The starting design was a 115-residue nanobody set against a DUF4387 domain-containing protein from Actinomycetota. Every structure and binding outcome described here was computed, not measured.

Target sequence: METLRDLAKTLRSKNCDPFNTTFDVFFDDPHTYRRVKESGAINAADIAAMYGIQPDQVLGIYFLDGAMAFKVTIVKDIPSSDPDCKDVFGAHQHLQLSNVPIPERSCQ

Starting nanobody: QVQLQESGGGLVQAGGSLRLSCAASGSTISNYIMTWYRQAPGKQREWVATMYVGGRTYYASSVEGRFTLSRDNAKNTVYLQMNSLKPEDTAVYYCNLFGGGGSYWGQGTQVTVSS

Structure prediction before any mutation:
């Protein structure tokens, strides 16, 4: 099964503020954009699972049909009180999202 | 750390059935996207089936109608029920959990279908 990396033209991340990260995903083909949008794979529960966060930490998922793009905003890593804890998201934030499998189409 | 153990592989005659298990430790499987892959000798790894967090399942066209994913949260285990097996289903089967900031693989279990 193809992943979001295989289907997207561009996938990038940026910090909106100290606490939030936004992922921007762009497509150059309307059929591929519609496949991703209609797949149901881009949702709060699955995104939260990818990043090891809770669904309410997925602040927004926005599909912009005119731009053939979608945006996801999440709460950045919550600081741990454990001094040995490392931020598991710090190095390759967009990599997890880029690896999400995208089904061809939902039958339901 | 998330650790995965596949089991349930073996030798079976064509038309037979097997149930593969993927038992996880170190995390709760219901919070992961779960995928079975298979790899036959000399071939690239092939996608078989995926279960998303909400329970939606998708199957490769070569196995649809014959294979069924399920999840037992009490045992922290994912199953692949394989019915009407064919010689072309012969492969090493791998489970994958995707989530928690990573991707986790089992060691694989061999399935051999004789004609």
């Amino acid at each position: 099964m193809e992943t979001l990396r295989d289907l997207a033209k561009t996938l990038r991340s940026k910090n909106c503020d100290p606490f939030n990260t936004t992922f921007d995903v762009f497509f150059d083909d309307p059929h591929t954009y519609r496949r991703v949008k209609e797949s149901g794979a881009i949702n709060a529960a699955d995104i939260a699972a990818m990043y090891g966060i809770q669904p309410d930490q997925v602040l927004g998922i926005y599909f912009l049909d005119g731009a053939m793009a979608f945006k996801v905003t999440i709460v950045k890593d919550i600081p741990s009180s454990d001094p040995d804890c490392k931020d598991v998201f710090g190095a390759h934030q967009h990599l997890q999202l880029s690896n999400v499998p995208i089904p061809e189409r939902s039958c339901q | 750390q998330v650790q995965l153990q596949e089991s349930g592989g073996g030798l079976v005659q064509a038309g037979g059935s097997l149930r593969l298990s993927c038992a996880a430790s170190g995390s709760t499987i219901s919070n992961y996207i779960m995928t079975w892959y298979r790899q036959a000798p000399g071939k690239q790894r092939e996608w078989v089936a995926t279960m998303y967090v909400g329970g939606r399942t998708y199957y490769a066209s070569s196995v649809e109608g014959r294979f069924t994913l399920s999840r037992d949260n009490a045992k922290n285990t994912v199953y692949l029920q394989m019915n009407s097996l064919k010689p072309e289903d012969t492969a090493v089967y791998y489970c994958n959990l995707f989530g928690g900031g990573g991707s986790y693989w089992g060691q694989g279990t061999q399935v051999t279908v004789s004609s």

Numbering is sequential along each chain, rather than by an antibody scheme. The nanobody's CDR2 lay across the target from Ser39 to Asp46 and reached its Pro101 and Pro103. In CDR3, Phe98 rested against the target's Met50, Gln96, Asn99 and Val100, and a run of glycines made backbone hydrogen bonds nearby. Framework Trp47 touched the target's Met1. Each variant was compared with its parent, the best design up to that point.

## Phe98 to tyrosine

With F98Y introduced, predicted affinity fell sharply, and the nanobody had no reliable pose. Tyrosine adds only a hydroxyl, but the CDR3 ring had been lying against the target's Met50, Gln96, Asn99 and Val100. That site probably had little room for an extra atom.

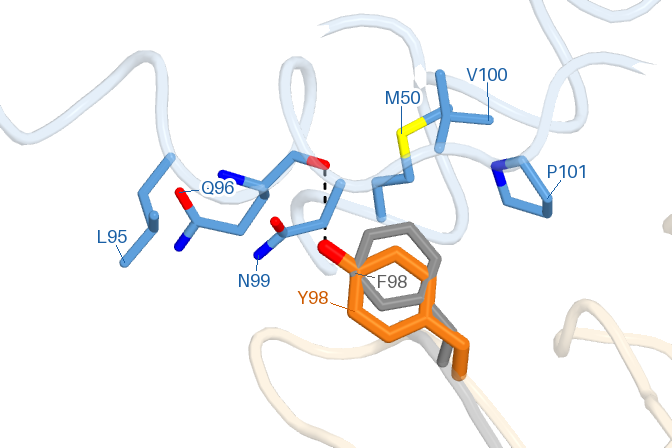
F98Y near target Met50, Gln96, Asn99 and Val100, with the old side chain gray, the new one orange and target residues blue. Here and below, any dashes link polar atoms that lie close in one sampled model; some don't hold up in repeat predictions, and the text doesn't count them.

## Tyr58 to histidine

The predicted outcome of Y58H was no real change in binding. The smaller CDR2 ring still leaned on the target's Pro103 but lost the hydrogen bond to its Ser39 backbone, suggesting that this bond was dispensable here.

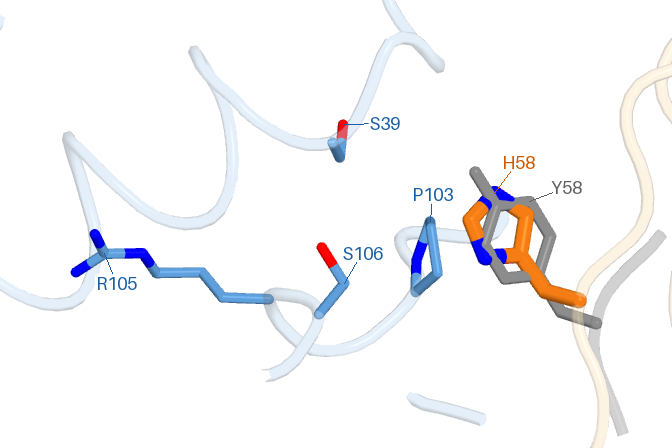
Y58H beside target Ser39 and Pro103.

## Arg56 to tyrosine

R56Y was predicted to leave the nanobody a poorer binder than the parent. This CDR2 arginine had hydrogen-bonded to the backbone of target Gly40, whereas tyrosine lay against target Cys107. The new contact apparently did not compensate for leaving the Gly40 loop.

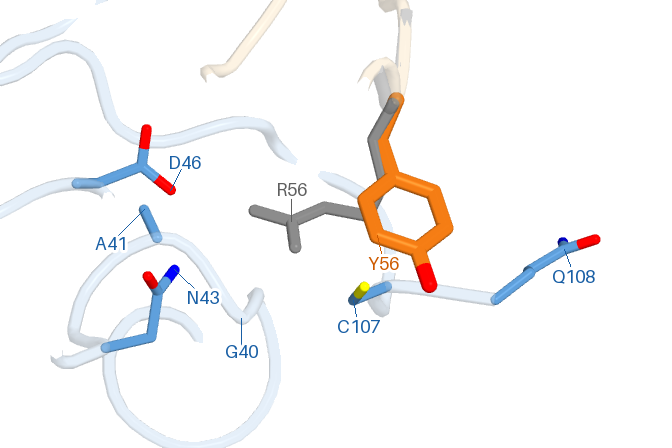
R56Y with target Gly40 and Cys107.

## Val53 to lysine

V53K was predicted to reduce affinity severely, and no convincing complex emerged. The CDR2 valine had sat against the target's Ala45 and Asp46, its backbone bonding to the aspartate. A positive charge near Asp46 looks attractive, but lysine was probably too long for so close a contact with a helix.

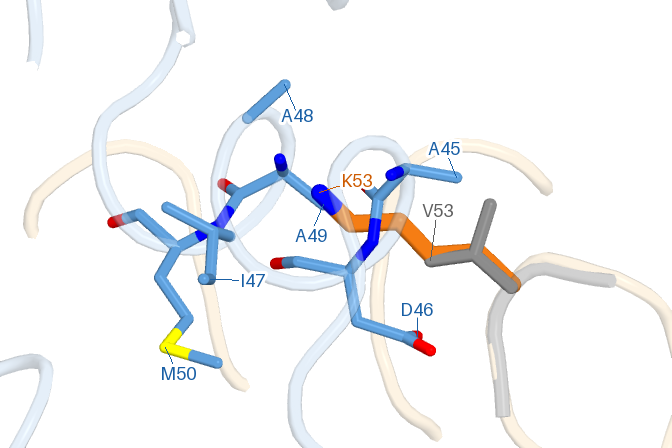
V53K, laid onto the earlier design's pose, near target Ala45, Asp46 and Ala49.

## Positions 33 and 100

For I33N with G100D, the computed verdict was a major impairment, with no dependable pose. In CDR1, Ile33 had touched target Asp46, while Gly100 in CDR3 had made a backbone-to-backbone hydrogen bond with target Ala49. Both changes brought polar groups into close contacts, and either could have been responsible.

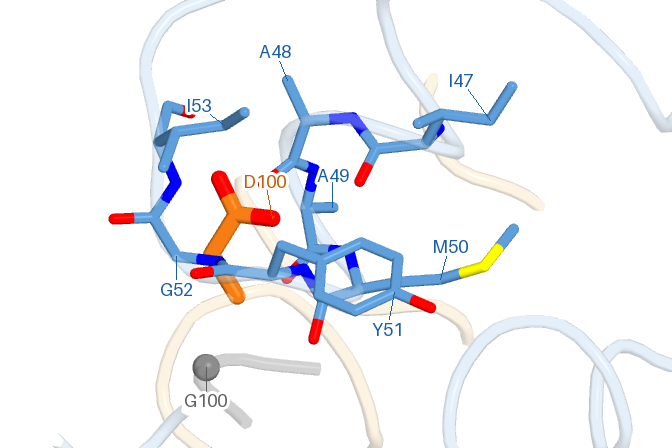
G100D, laid onto the earlier design's pose, near target Ala49, Met50 and Gly52.

## Val53 to tyrosine

V53Y greatly weakened predicted binding and left the placement uncertain. Like lysine, tyrosine is much larger than valine. Their chemistries differ so much that the shared result pointed to limited space against the target's Ala45 and Asp46.

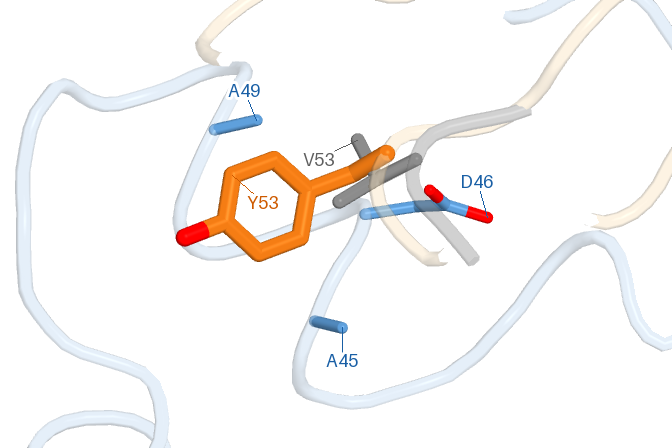
V53Y facing target Ala45, Asp46 and Ala49.

## Gly100 to alanine

With G100A, predicted affinity rose, and this variant became the parent. Alanine kept the backbone bond to target Ala49. The nanobody's Gly99 gained a backbone hydrogen bond to target Gln96, while its Gly101 lost one to target Met50. Since alanine found no new partner, its methyl may have helped by restraining the glycine-rich loop.

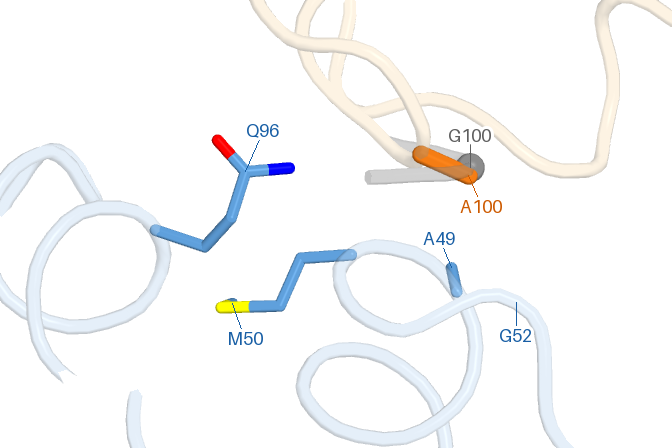
G100A beside target Ala49, Met50 and Gln96.

## Gly54 to serine

The modelled outcome of G54S was essentially unchanged binding, so it was not kept. Glycine had no consistent contact, whereas serine hydrogen-bonded to target Asp46 through both backbone and side chain. Neighbouring Val53 reached target Ala49, but the nanobody's Arg56 and Tyr58 left target Cys107. The gains and losses may have cancelled.

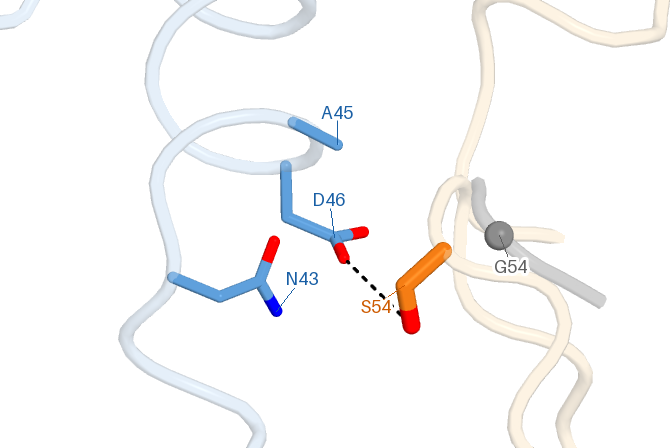
G54S near target Asn43, Ala45 and Asp46.

## Positions 54 and 58

G54S together with Y58H was predicted to make a better binder, and both were carried forward. Ser54 bonded through its backbone to target Asp46. His58 kept tyrosine's hydrogen bond to the target's Ser39 backbone and its contact with Pro103, exchanging a contact with Cys107 for one with Ser39.

Elsewhere, the nanobody's Trp47, Val53 and Arg56 gained contacts with target Pro103, Ala49 and Glu38, respectively, although its Glu64 lost a salt bridge to target Arg105. Neither change had helped alone (Y58H was tried on the starting design), so they may have worked jointly to reseat CDR2.

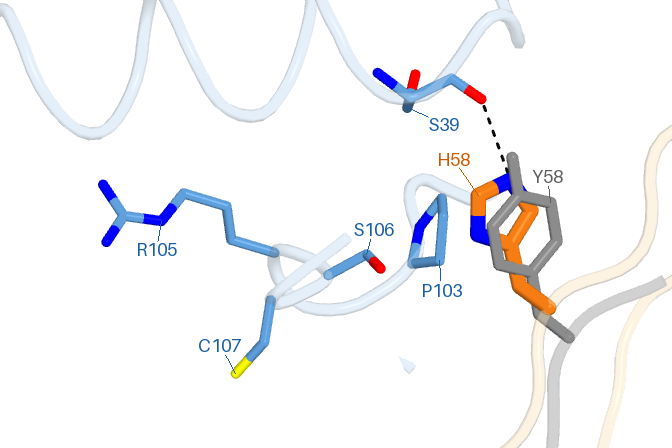
Y58H with target Ser39, Pro103 and Cys107.

## Positions 58 and 102

H58S with G102A was predicted to cut affinity drastically, leaving no trustworthy pose. Serine removed the ring that had lain against the target's Ser39 and Pro103, a plausible cause. However, Gly102 had only grazed target Gln96 and might still have mattered to the shape of CDR3, so the blame could not be assigned.

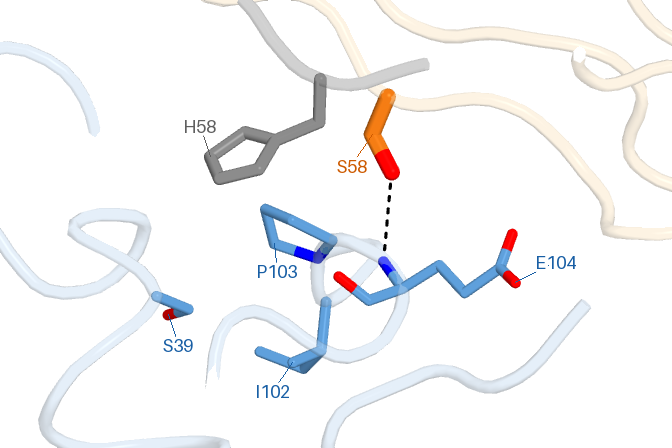
H58S near target Ser39 and Pro103.

## Positions 31 and 54

The computed verdict on N31S with S54G was an impairment. Position 31 in CDR1 merely brushed target Ala49 before and after. Glycine at 54 gave up the backbone bond to target Asp46, and the recently gained contacts of the nanobody's Trp47, Val53 and Arg56 vanished too. This suggested that Ser54 supported the parent's arrangement, though N31S could have contributed.

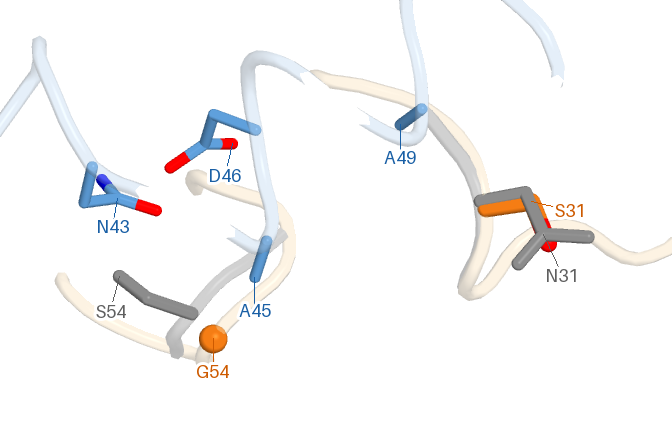
S54G and N31S with target Asn43, Asp46 and Ala49.

## Positions 54, 58 and 100

S54G, H58Y and A100R together weakened predicted binding. The first two restored the original CDR2, losing the bond from position 54 to target Asp46, though Tyr58 still bonded to target Ser39. Arg100 lay against target Gly52 and lacked alanine's backbone bonds to target Ala49 and Gln96. The long side chain may have displaced CDR3, but its effect was entangled with the reversions.

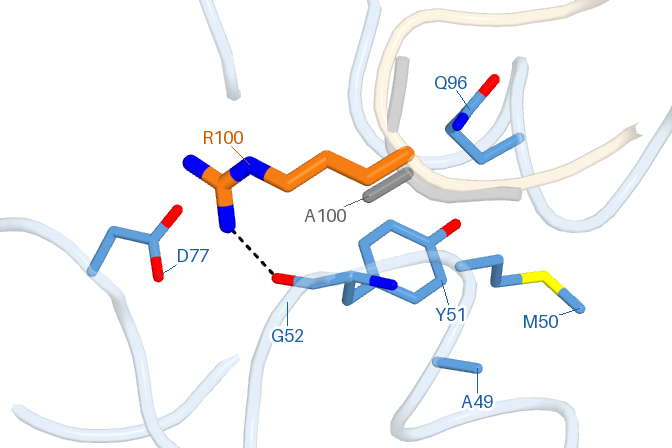
A100R near target Ala49, Gly52 and Gln96.

## Positions 98 and 100

With F98W and A100R, modelled affinity dropped steeply and no credible pose remained. Both changes enlarged CDR3 residues, one facing target Met50 and Val100, the other beside target Ala49. A pose had survived with Arg100 in the preceding variant, making tryptophan the likelier cause, although the backgrounds differed.

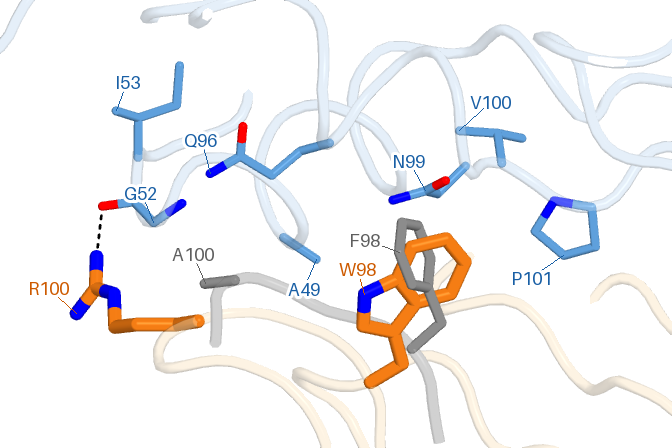
F98W and A100R with target Ala49, Gln96, Asn99 and Val100.

## Positions 35, 53 and 98

The predicted outcome of T35S, V53I and F98W was a heavy loss of binding, again without a reliable pose. Thr35 had scarcely reached target Pro101, but the other changes added bulk against the target's Ala45 helix and Met50 patch. Crowding fitted the earlier results at both sites, though no single change was isolated.

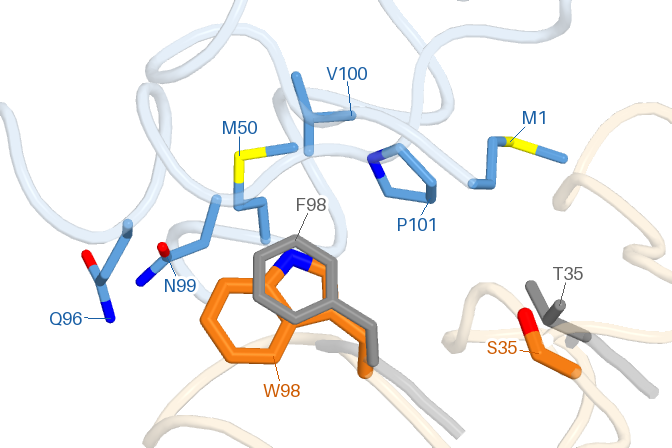
F98W and T35S near target Met50, Val100 and Pro101.

## Positions 33 and 54

I33T with S54R was predicted to leave a far poorer binder, whose position was uncertain. In this parent, Ile33 rested on target Pro101, and threonine offered less nonpolar surface. Arginine put a long side chain where serine's backbone had closely approached target Asp46. Either change could have disturbed the fit.

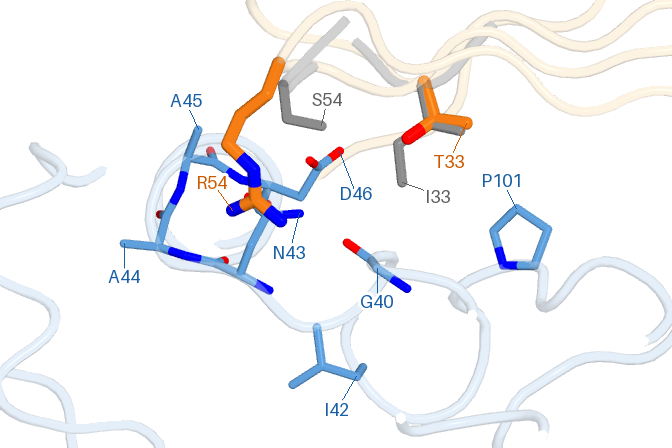
I33T and S54R, laid onto the earlier design's pose, near target Asn43, Asp46 and Pro101.

## Positions 29, 56 and 57

I29V, R56P and T57I together were predicted to enhance affinity, and all were kept. Positions 29 and 57 had no lasting target contact before or after. Proline only skimmed the target's Ser39 and Gly40, giving up arginine's hydrogen bonds to the target's Glu38 and Ser39 backbones.

The nanobody's Tyr52 now lay against target Ser39 and Gly40 and left Pro103. Its Ser54 gained a hydrogen bond to target Asn43, while its Val53 lost touch with target Ala49. Proline may have fixed CDR2 in a useful shape, but the credit belonged to the group.

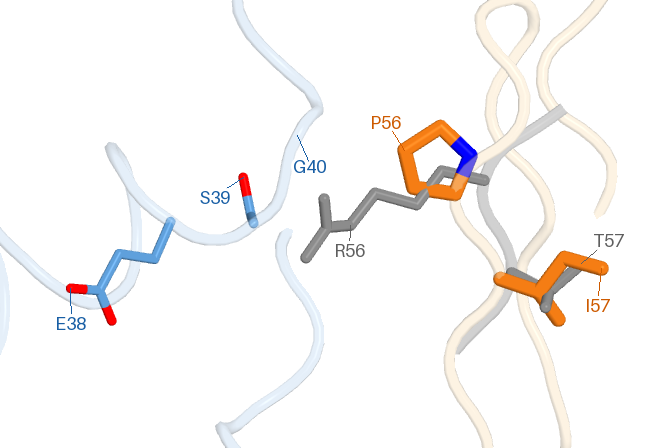
R56P and T57I beside target Glu38, Ser39 and Gly40.

## Positions 56, 101 and 103

For P56K, G101L and S103L, the computed verdict was a large impairment. Lys56 only brushed target Ser39, and neither CDR3 leucine held a target contact. The nanobody's Tyr52 returned to target Pro103 and left Ser39 and Gly40, while its Ser54 lost the bond to target Asn43. This reversal was consistent with proline shaping CDR2, but the contacts hardly explained so large a loss.

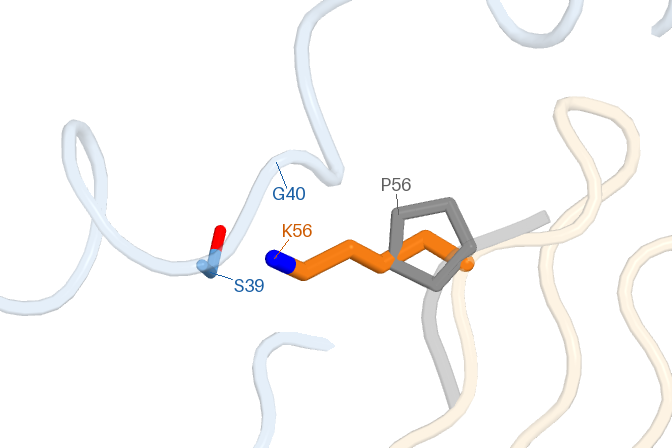
P56K near target Ser39 and Gly40.

## What the target favors

The best design carried I29V, G54S, R56P, T57I, Y58H and G100A. It was predicted to bind far better than the start, with a confidently modelled interface.

Final nanobody: QVQLQESGGGLVQAGGSLRLSCAASGSTVSNYIMTWYRQAPGKQREWVATMYVSGPIHYASSVEGRFTLSRDNAKNTVYLQMNSLKPEDTAVYYCNLFGAGGSYWGQGTQVTVSS

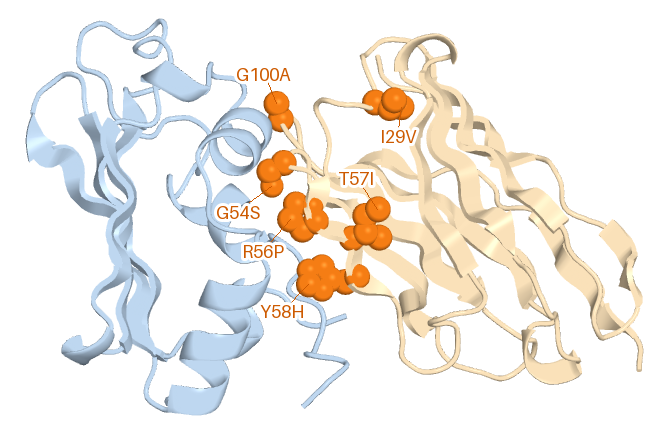
The final complex, with the target pale blue, the nanobody pale orange and side chains that differ from the start as orange spheres.

The predictions favor a close fit in CDR2 and CDR3. Phenylalanine at binder position 98 suits the target's Met50, Gln96, Asn99, Val100 and Pro101, and alanine at 100 preserves the backbone bond to target Ala49. Along the target's Asn43 to Asp46 stretch, they favor compact valine at 53 and hydrogen-bonding serine at 54. That serine does best alongside histidine at 58, whose ring spans target Ser39 and Pro103.

Proline at 56 is favored in the company of Val29 and Ile57. The binder's Tyr52, never varied, sits centrally, touching target Ser39, Gly40, Ala41 and Asp46 and bonding to the Pro101 backbone. Its Ile33 supplies nonpolar surface against target Pro101, and its framework covers target Met1.

The clearest things to avoid are a hydroxyl on the ring at 98, long or bulky side chains at 53, and tyrosine at 56. Evidence from combined changes also argues against tryptophan at 98, charged residues at 54 or 100, polar residues at 33, and losing the ring at 58.